User: The target is a Mor transcription activator domain-containing protein from Bacillota.

Target sequence: MSKNERALNKLKSLVDADVYIKLLVMFAGETIYFPAAGSPKDKQERNRAIQQEYYSGASVPDLMELYGLSESQIRRIIAKVG

Starting antibody Fv, numbered sequentially along each chain: VH: QVQLQESGPGLVAPSQSLSITCTVSGFSLTDYMVNWVRQPPGKGLEWLGMIKDDGTINYNSALKSRLSISKDNSKSQVFLKMNSLHTDDTARYYCARNYKTGMKYWGQGTTLTVSS VL: DIVLTQSPASLSASVGETVTITCRASGNVGNNLAWYQQKQGKSPQLLVYYASNLADGVPSRFSGSGSGTQYSLKINSLQPEDFGSYYCQHNGIVEATFGGGTKLEIK

Folding the sequences together gives this model.
Amino acid sequence: MSKNERALNKLKSLVDADVYIKLLVMFAGETIYFPAAGSPKDKQERNRAIQQEYYSGASVPDLMELYGLSESQIRRIIAKVG
Amino acid sequence: QVQLQESGPGLVAPSQSLSITCTVSGFSLTDYMVNWVRQPPGKGLEWLGMIKDDGTINYNSALKSRLSISKDNSKSQVFLKMNSLHTDDTARYYCARNYKTGMKYWGQGTTLTVSS
Amino acid sequence: DIVLTQSPASLSASVGETVTITCRASGNVGNNLAWYQQKQGKSPQLLVYYASNLADGVPSRFSGSGSGTQYSLKINSLQPEDFGSYYCQHNGIVEATFGGGTKLEIK
Repeated sequence: MSKNERALNKLKSLVDADVYIKLLVMFAGETIYFPAAGSPKDKQERNRAIQQEYYSGASVPDLMELYGLSESQIRRIIAKVG
Repeated sequence: QVQLQESGPGLVAPSQSLSITCTVSGFSLTDYMVNWVRQPPGKGLEWLGMIKDDGTINYNSALKSRLSISKDNSKSQVFLKMNSLHTDDTARYYCARNYKTGMKYWGQGTTLTVSS
Repeated sequence: DIVLTQSPASLSASVGETVTITCRASGNVGNNLAWYQQKQGKSPQLLVYYASNLADGVPSRFSGSGSGTQYSLKINSLQPEDFGSYYCQHNGIVEATFGGGTKLEIK
């Protein structure tokens, strides 16, 4: 069984059959790369979540605990607005 | 031991102004944000606004023209002021502090009655 | 501006039953949704934050779930102390919003 067939079987097991068929049609002939955990995209998504939570009222001390980051790291992340 | 306690006038006439004080202990207002929430008798919860750690404020847009929130970090007090009171402003008024993305710590609330 | 619609507005159930309360948002709230319990004459109490995280001290018979615009609070094996009102709440960037509430009464 190929690496691609194993990946498709995982995806098939995670979604309803109708959704799986729609995905096959929608992405026919395309290649999708799922990056490893801890990648730059994972850090971008983490930082976006931290920003959203701060602007929604989460405190800096709570964000430090939740994400395992220092105060200076949290403050740097929430200072990047645009 | 995080604590919040509201104090206010109890009874106010229509068209006058409200001032409610939230006194906090067990945390610093320079570290945490505080919300104001009200509840008319027999009705649901209504968010009024939030003052942030840095002193900036988000307001309920429907009430913003009548609301003013401020704080004194050194006295551990947050203030809610509301002008041009209506009988519809009769409610229990709460202050609440966030824990992560939820309001975990609430005061007991103080009742405001707007009546002639 | 996000509107939260809770259903049902009220429901009656017996001790030991399992109930589900739903909260529908007018737009994607990104799991930034909390649930509160309020007993008559008391301040609200946080049950769930960020859609599915149980607040400290809340019994495991409570669970939150959902994503996007559809969220649910499930209470397994109702106890006498669970009767009261329940509210969902979203914290937006500029403005927070409560749902209209669900009153849970003993049958």

Advisor: The structures and binding effects discussed here, however plausible, are computed rather than measured.

User: The first variant is VL G92R, in CDR-L3, where the glycine grazes target Y55 and S56. Is the predicted effect on affinity enhancing, neutral or detrimental?

Advisor: Neutral, by prediction, so the starting design remains the incumbent. The arginine only brushes target Q52, and VL N91 adds a hydrogen bond to the backbone of target S56. The long side chain seems to find room but no firm partner.

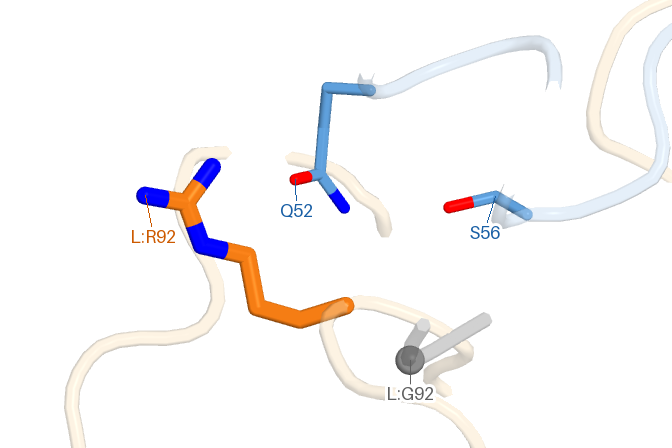
VL G92R near target Q52 and S56, with the old side chain gray, the new one orange and target residues blue. These views use one predicted model apiece and draw its polar contacts as dashes; the text goes by what most predictions agree on, which may be fewer bonds.

User: In CDR-H2, the lysine at VH 52 makes only faint contact with target Y55. Is VH K52F predicted to be the better binder?

Advisor: Yes, predicted better, and it becomes the incumbent. The phenylalanine lies against target Y54 and Y55. VH M33 also gains contact with target A58 and S59, while VH N98 stops packing against target G57. An aromatic ring probably covers the two tyrosines better than a flexible, charged lysine can.

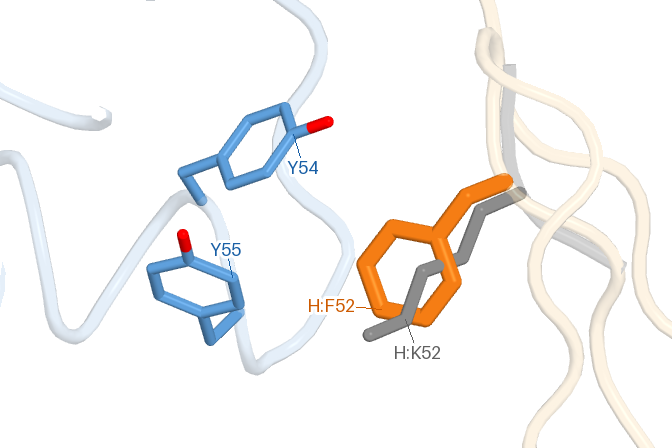
VH K52F beside target Y54 and Y55.

User: VL G92Q replaces the same glycine at the edge of target Y55 and S56. Is it predicted to strengthen or weaken binding?

Advisor: Neither; predicted binding stays about the same, and the glycine is kept. The glutamine skims target S56, and VH N98 regains its contact with target G57. With both arginine and glutamine making little difference, this looks like a peripheral position.

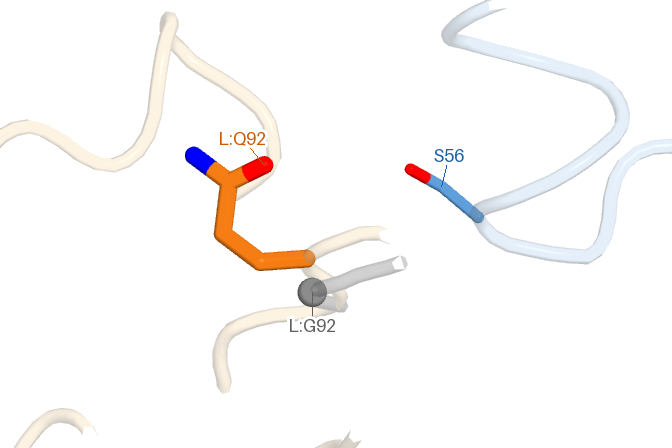
VL G92Q beside target S56.

User: Take VH D31E+N98Y. VH D31 in CDR-H1 rests on target P61, and VH N98 in CDR-H3 hydrogen-bonds to the backbone of target G57. How would you classify the predicted effect?

Advisor: Strongly detrimental in the prediction, so both replacements are dropped. The variant has no reliable pose from which to read contacts. A bulky tyrosine might crowd the target loop where asparagine made a short polar link, but the two replacements come together and neither can be blamed alone.

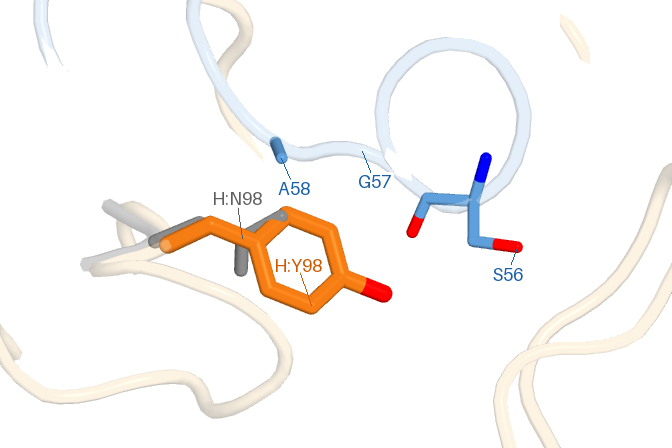
VH N98Y with target S56, G57 and A58, the variant overlaid on the earlier design's pose.

User: VH Y32, in CDR-H1, sits against target S59 and P61. Is VH Y32F expected to bind better than the incumbent?

Advisor: No, predicted far worse, and the tyrosine stays. The model no longer places the antibody with confidence. Only a hydroxyl is removed, and it has no evident hydrogen bond to the target, so the contacts do not explain a loss this large.

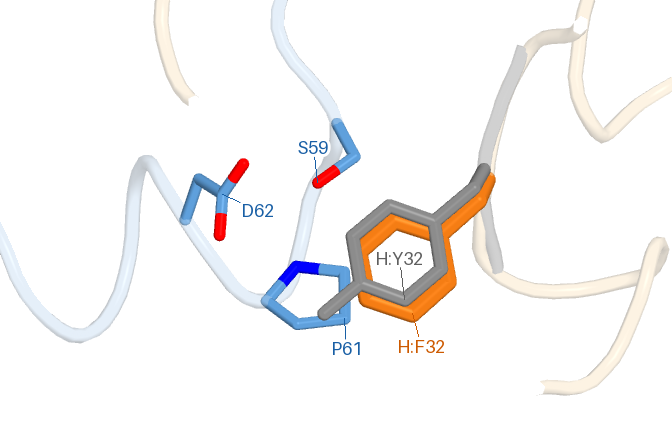
VH Y32F near target S59, P61 and D62.

User: Consider VH G102A + VL N91S. The CDR-H3 glycine has no consistent target contact, while the CDR-L3 asparagine touches target S56 and hydrogen-bonds to it through its own backbone. Does the pair strengthen or weaken predicted binding?

Advisor: It is predicted to strengthen it, and both replacements enter the incumbent. VL S91 keeps the backbone hydrogen bond, VH A102 still makes no steady contact, and VH T101 now reaches target S56. A smaller serine may let the loops close around that residue, or alanine may steady CDR-H3; the credit cannot be divided.

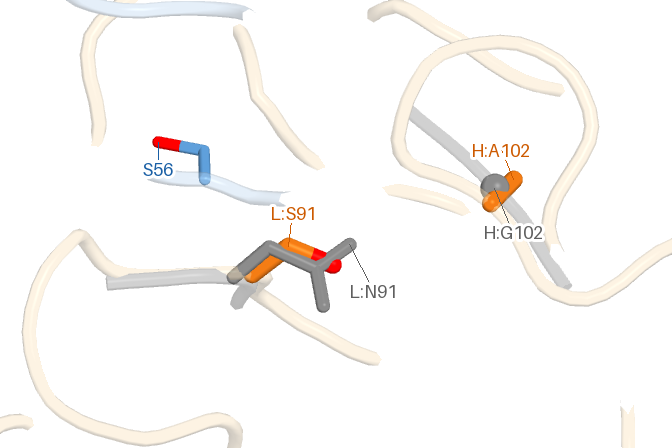
VL N91S + VH G102A, with target S56.

User: What about VH Y32L, replacing the tyrosine that lies on target S59 and P61: enhancing, neutral or detrimental?

Advisor: Predicted to be severely detrimental, with no trustworthy pose, so it is discarded. Since phenylalanine also fares badly, neither hydrophobicity nor a ring alone seems sufficient. Both lack the tyrosine hydroxyl, which may help hold the antibody's loops in shape.

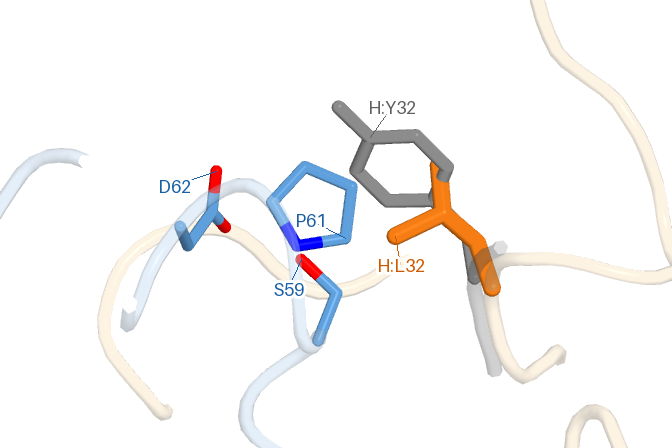
VH Y32L superimposed on the earlier design's pose, with target S59, P61 and D62.

User: VL S91 hydrogen-bonds to target S56 through its backbone. Is VL S91D the better binder in the model?

Advisor: No, it is predicted to be much worse, and serine is retained. No dependable binding arrangement emerges. Serine and the similarly sized asparagine are both accommodated here, so aspartate's charge is the likelier problem: a carboxylate is costly to bury without a positive partner.

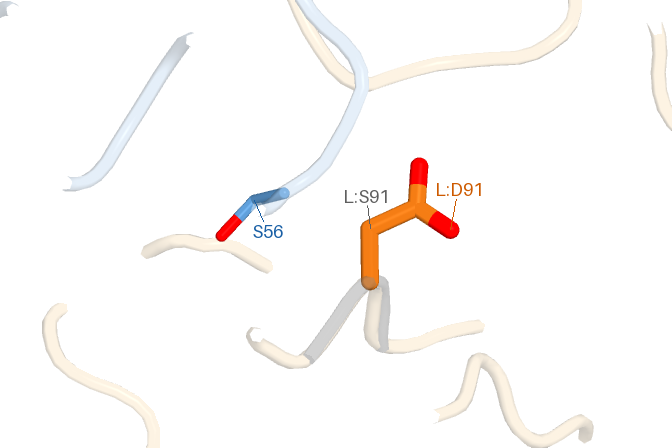
VL S91D placed on the earlier design's pose, beside target S56.

User: In CDR-H3, VH K100 leans on target L66, and its backbone hydrogen-bonds to target D62. Should VH K100R strengthen or weaken binding?

Advisor: It is predicted to strengthen it, giving a new incumbent. Arginine preserves both interactions and adds a salt bridge to target E53. The charge is unchanged, so the gain probably comes from the longer reach and broader hydrogen-bonding head of arginine.

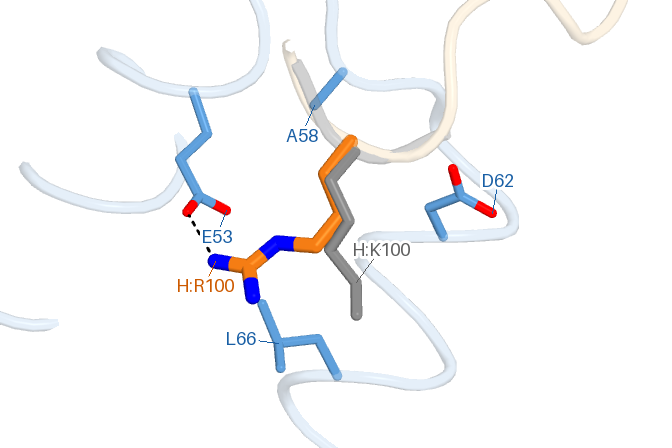
VH K100R among target E53, A58, D62 and L66.

User: VH D53, in CDR-H2, packs against and hydrogen-bonds to target Y54, and forms a salt bridge with target R75. Which class does VH D53R fall into?

Advisor: Detrimental, by a wide predicted margin, so the aspartate stays. The complex cannot be modelled with confidence. Reversing the charge would set one arginine against another, and the larger side chain would probably also disrupt the hydrogen bond to target Y54.

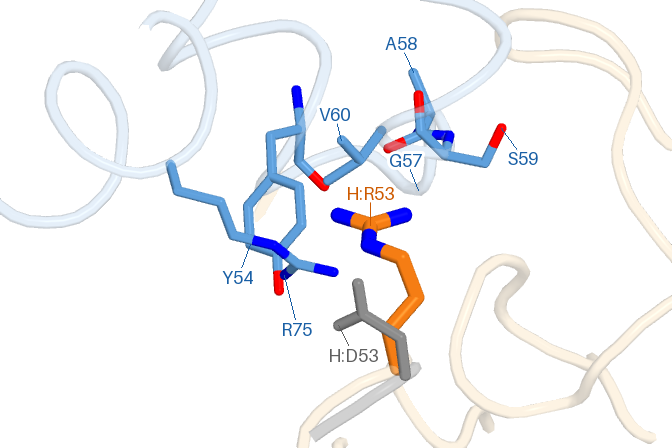
VH D53R laid onto the earlier design's pose, with target Y54, G57, A58, S59, V60 and R75.

User: VL I93 in CDR-L3 packs against target Y55. Is VL I93A predicted to improve on the incumbent?

Advisor: No, predicted comparable, and the incumbent keeps isoleucine. Alanine makes only glancing contact with target Y55 and S56. Losing that packing costs little, which suggests that it bears little of the load.

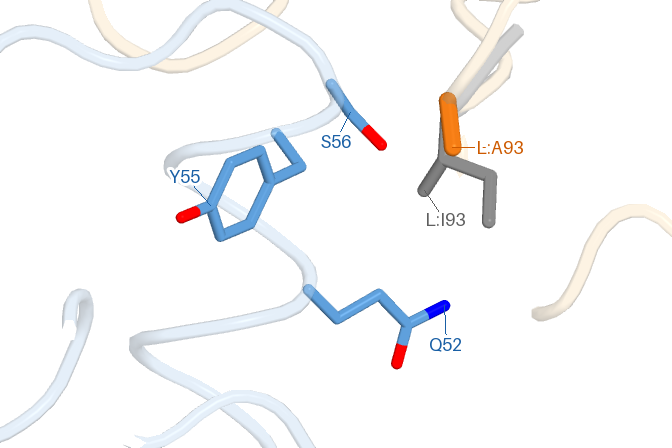
VL I93A near target Q52, Y55 and S56.

User: VH D54, in CDR-H2, just grazes target Y54. Is VH D54V predicted to strengthen or weaken binding?

Advisor: Predicted to strengthen it, and the valine is carried forward. It touches target Y54 and R75 only lightly, so direct contacts do not account for the gain. Removing a charge next to VH D53, or altering the loop's shape, might contribute.

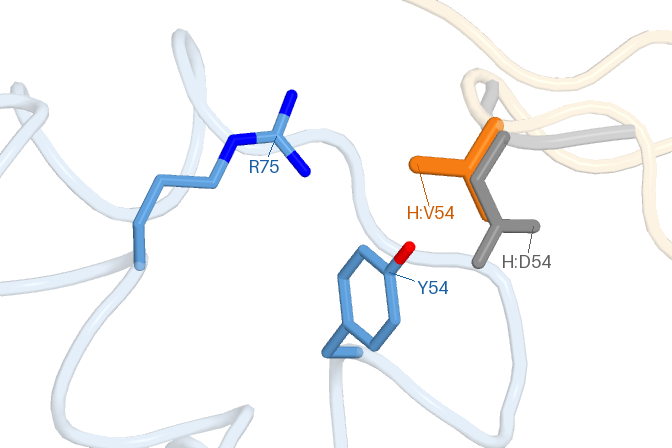
VH D54V near target Y54 and R75.

User: The tyrosine at VH 99, in CDR-H3, lies against target D62. How does VH Y99R classify for predicted affinity?

Advisor: Neutral in the prediction, so the incumbent stands. Arginine forms salt bridges with target D62 and E65, while VL S91 loses packing contact with target S56. Exposed salt bridges must compete with water, and these may only make up for the packing given up.

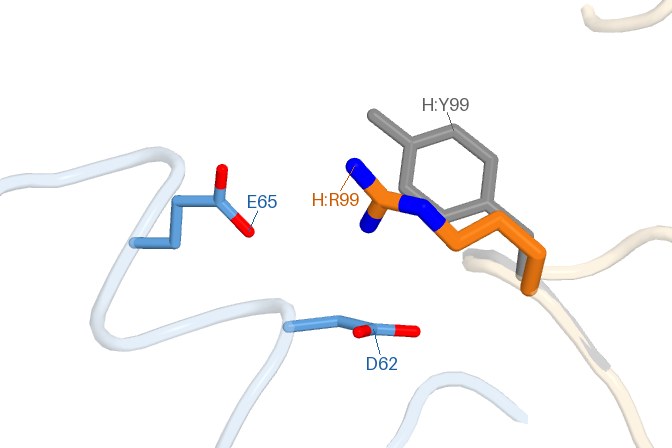
VH Y99R with target D62 and E65.

User: VH D31 rests on target P61 and sits close to the like charge of target E71. Is VH D31L the better predicted binder?

Advisor: No, predicted about equal, and it is not adopted. Leucine keeps the contact with target P61 and removes the like-charge pairing, though VL S91 again slips out of packing contact with target S56. The repulsion is probably mild. This tolerance also points toward VH N98Y as the trouble in the earlier pair, without proving it.

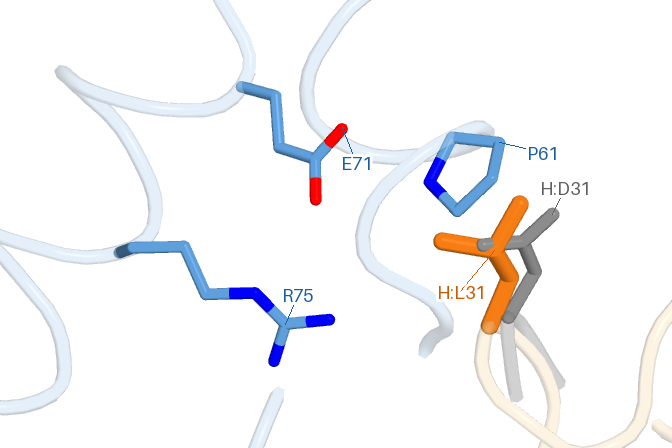
VH D31L near target P61, E71 and R75.

User: In CDR-L2, VL Y50 is in slight contact with target E53. Would VL Y50W strengthen or weaken binding?

Advisor: Neither; predicted binding hardly moves, and the tyrosine remains. Tryptophan packs more fully against target E53, but a larger ring on a charged surface residue probably gains little.

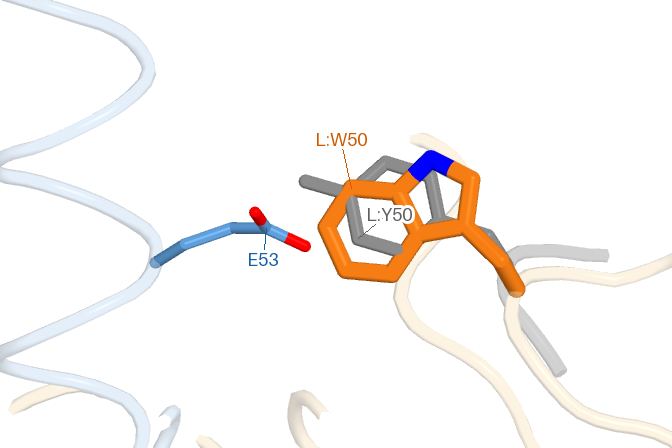
VL Y50W beside target E53.

User: Which design comes out best overall?

Advisor: The incumbent carrying VH K52F+D54V+K100R+G102A and VL N91S. It is predicted to bind far better than the starting design, with a confidently modelled interface.

Its sequence is: VH: QVQLQESGPGLVAPSQSLSITCTVSGFSLTDYMVNWVRQPPGKGLEWLGMIFDVGTINYNSALKSRLSISKDNSKSQVFLKMNSLHTDDTARYYCARNYRTAMKYWGQGTTLTVSS VL: DIVLTQSPASLSASVGETVTITCRASGNVGNNLAWYQQKQGKSPQLLVYYASNLADGVPSRFSGSGSGTQYSLKINSLQPEDFGSYYCQHSGIVEATFGGGTKLEIK

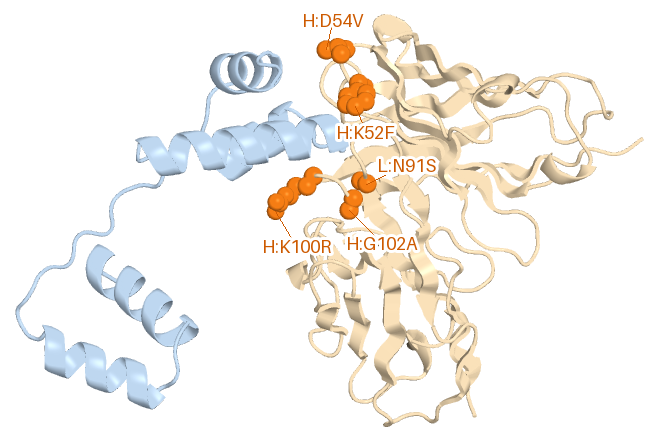
The whole final complex, with the target pale blue, the binder pale orange and side chains that differ from the start as orange spheres.

User: What does this target want from a binder?

Advisor: The predictions favor a close fit around the target's G57 to S59 loop and its flanking helices. On one side, they favor an aromatic ring at VH 52 over target Y54 and Y55, an aspartate at VH 53 for target Y54 and R75, and valine over aspartate at VH 54. On the other, they favor tyrosine specifically at VH 32, against target S59 and P61, and arginine at VH 100 to reach target E53 while its backbone holds target D62.

At the center, VH M33 and M50 cover the target loop, though neither is varied, and VH N98 bonds to its backbone. Target S56 appears to suit a small, uncharged residue at VL 91, with serine favored in combination with VH A102.

The predictions argue against a negative charge at VL 91, arginine at VH 53, phenylalanine or leucine at VH 32 and, less certainly, bulk at VH 98. The replacements at VH 31 and 99 and at VL 50, 92 and 93 that are tried singly change little, so an extra contact or salt bridge is not by itself enough to improve predicted binding.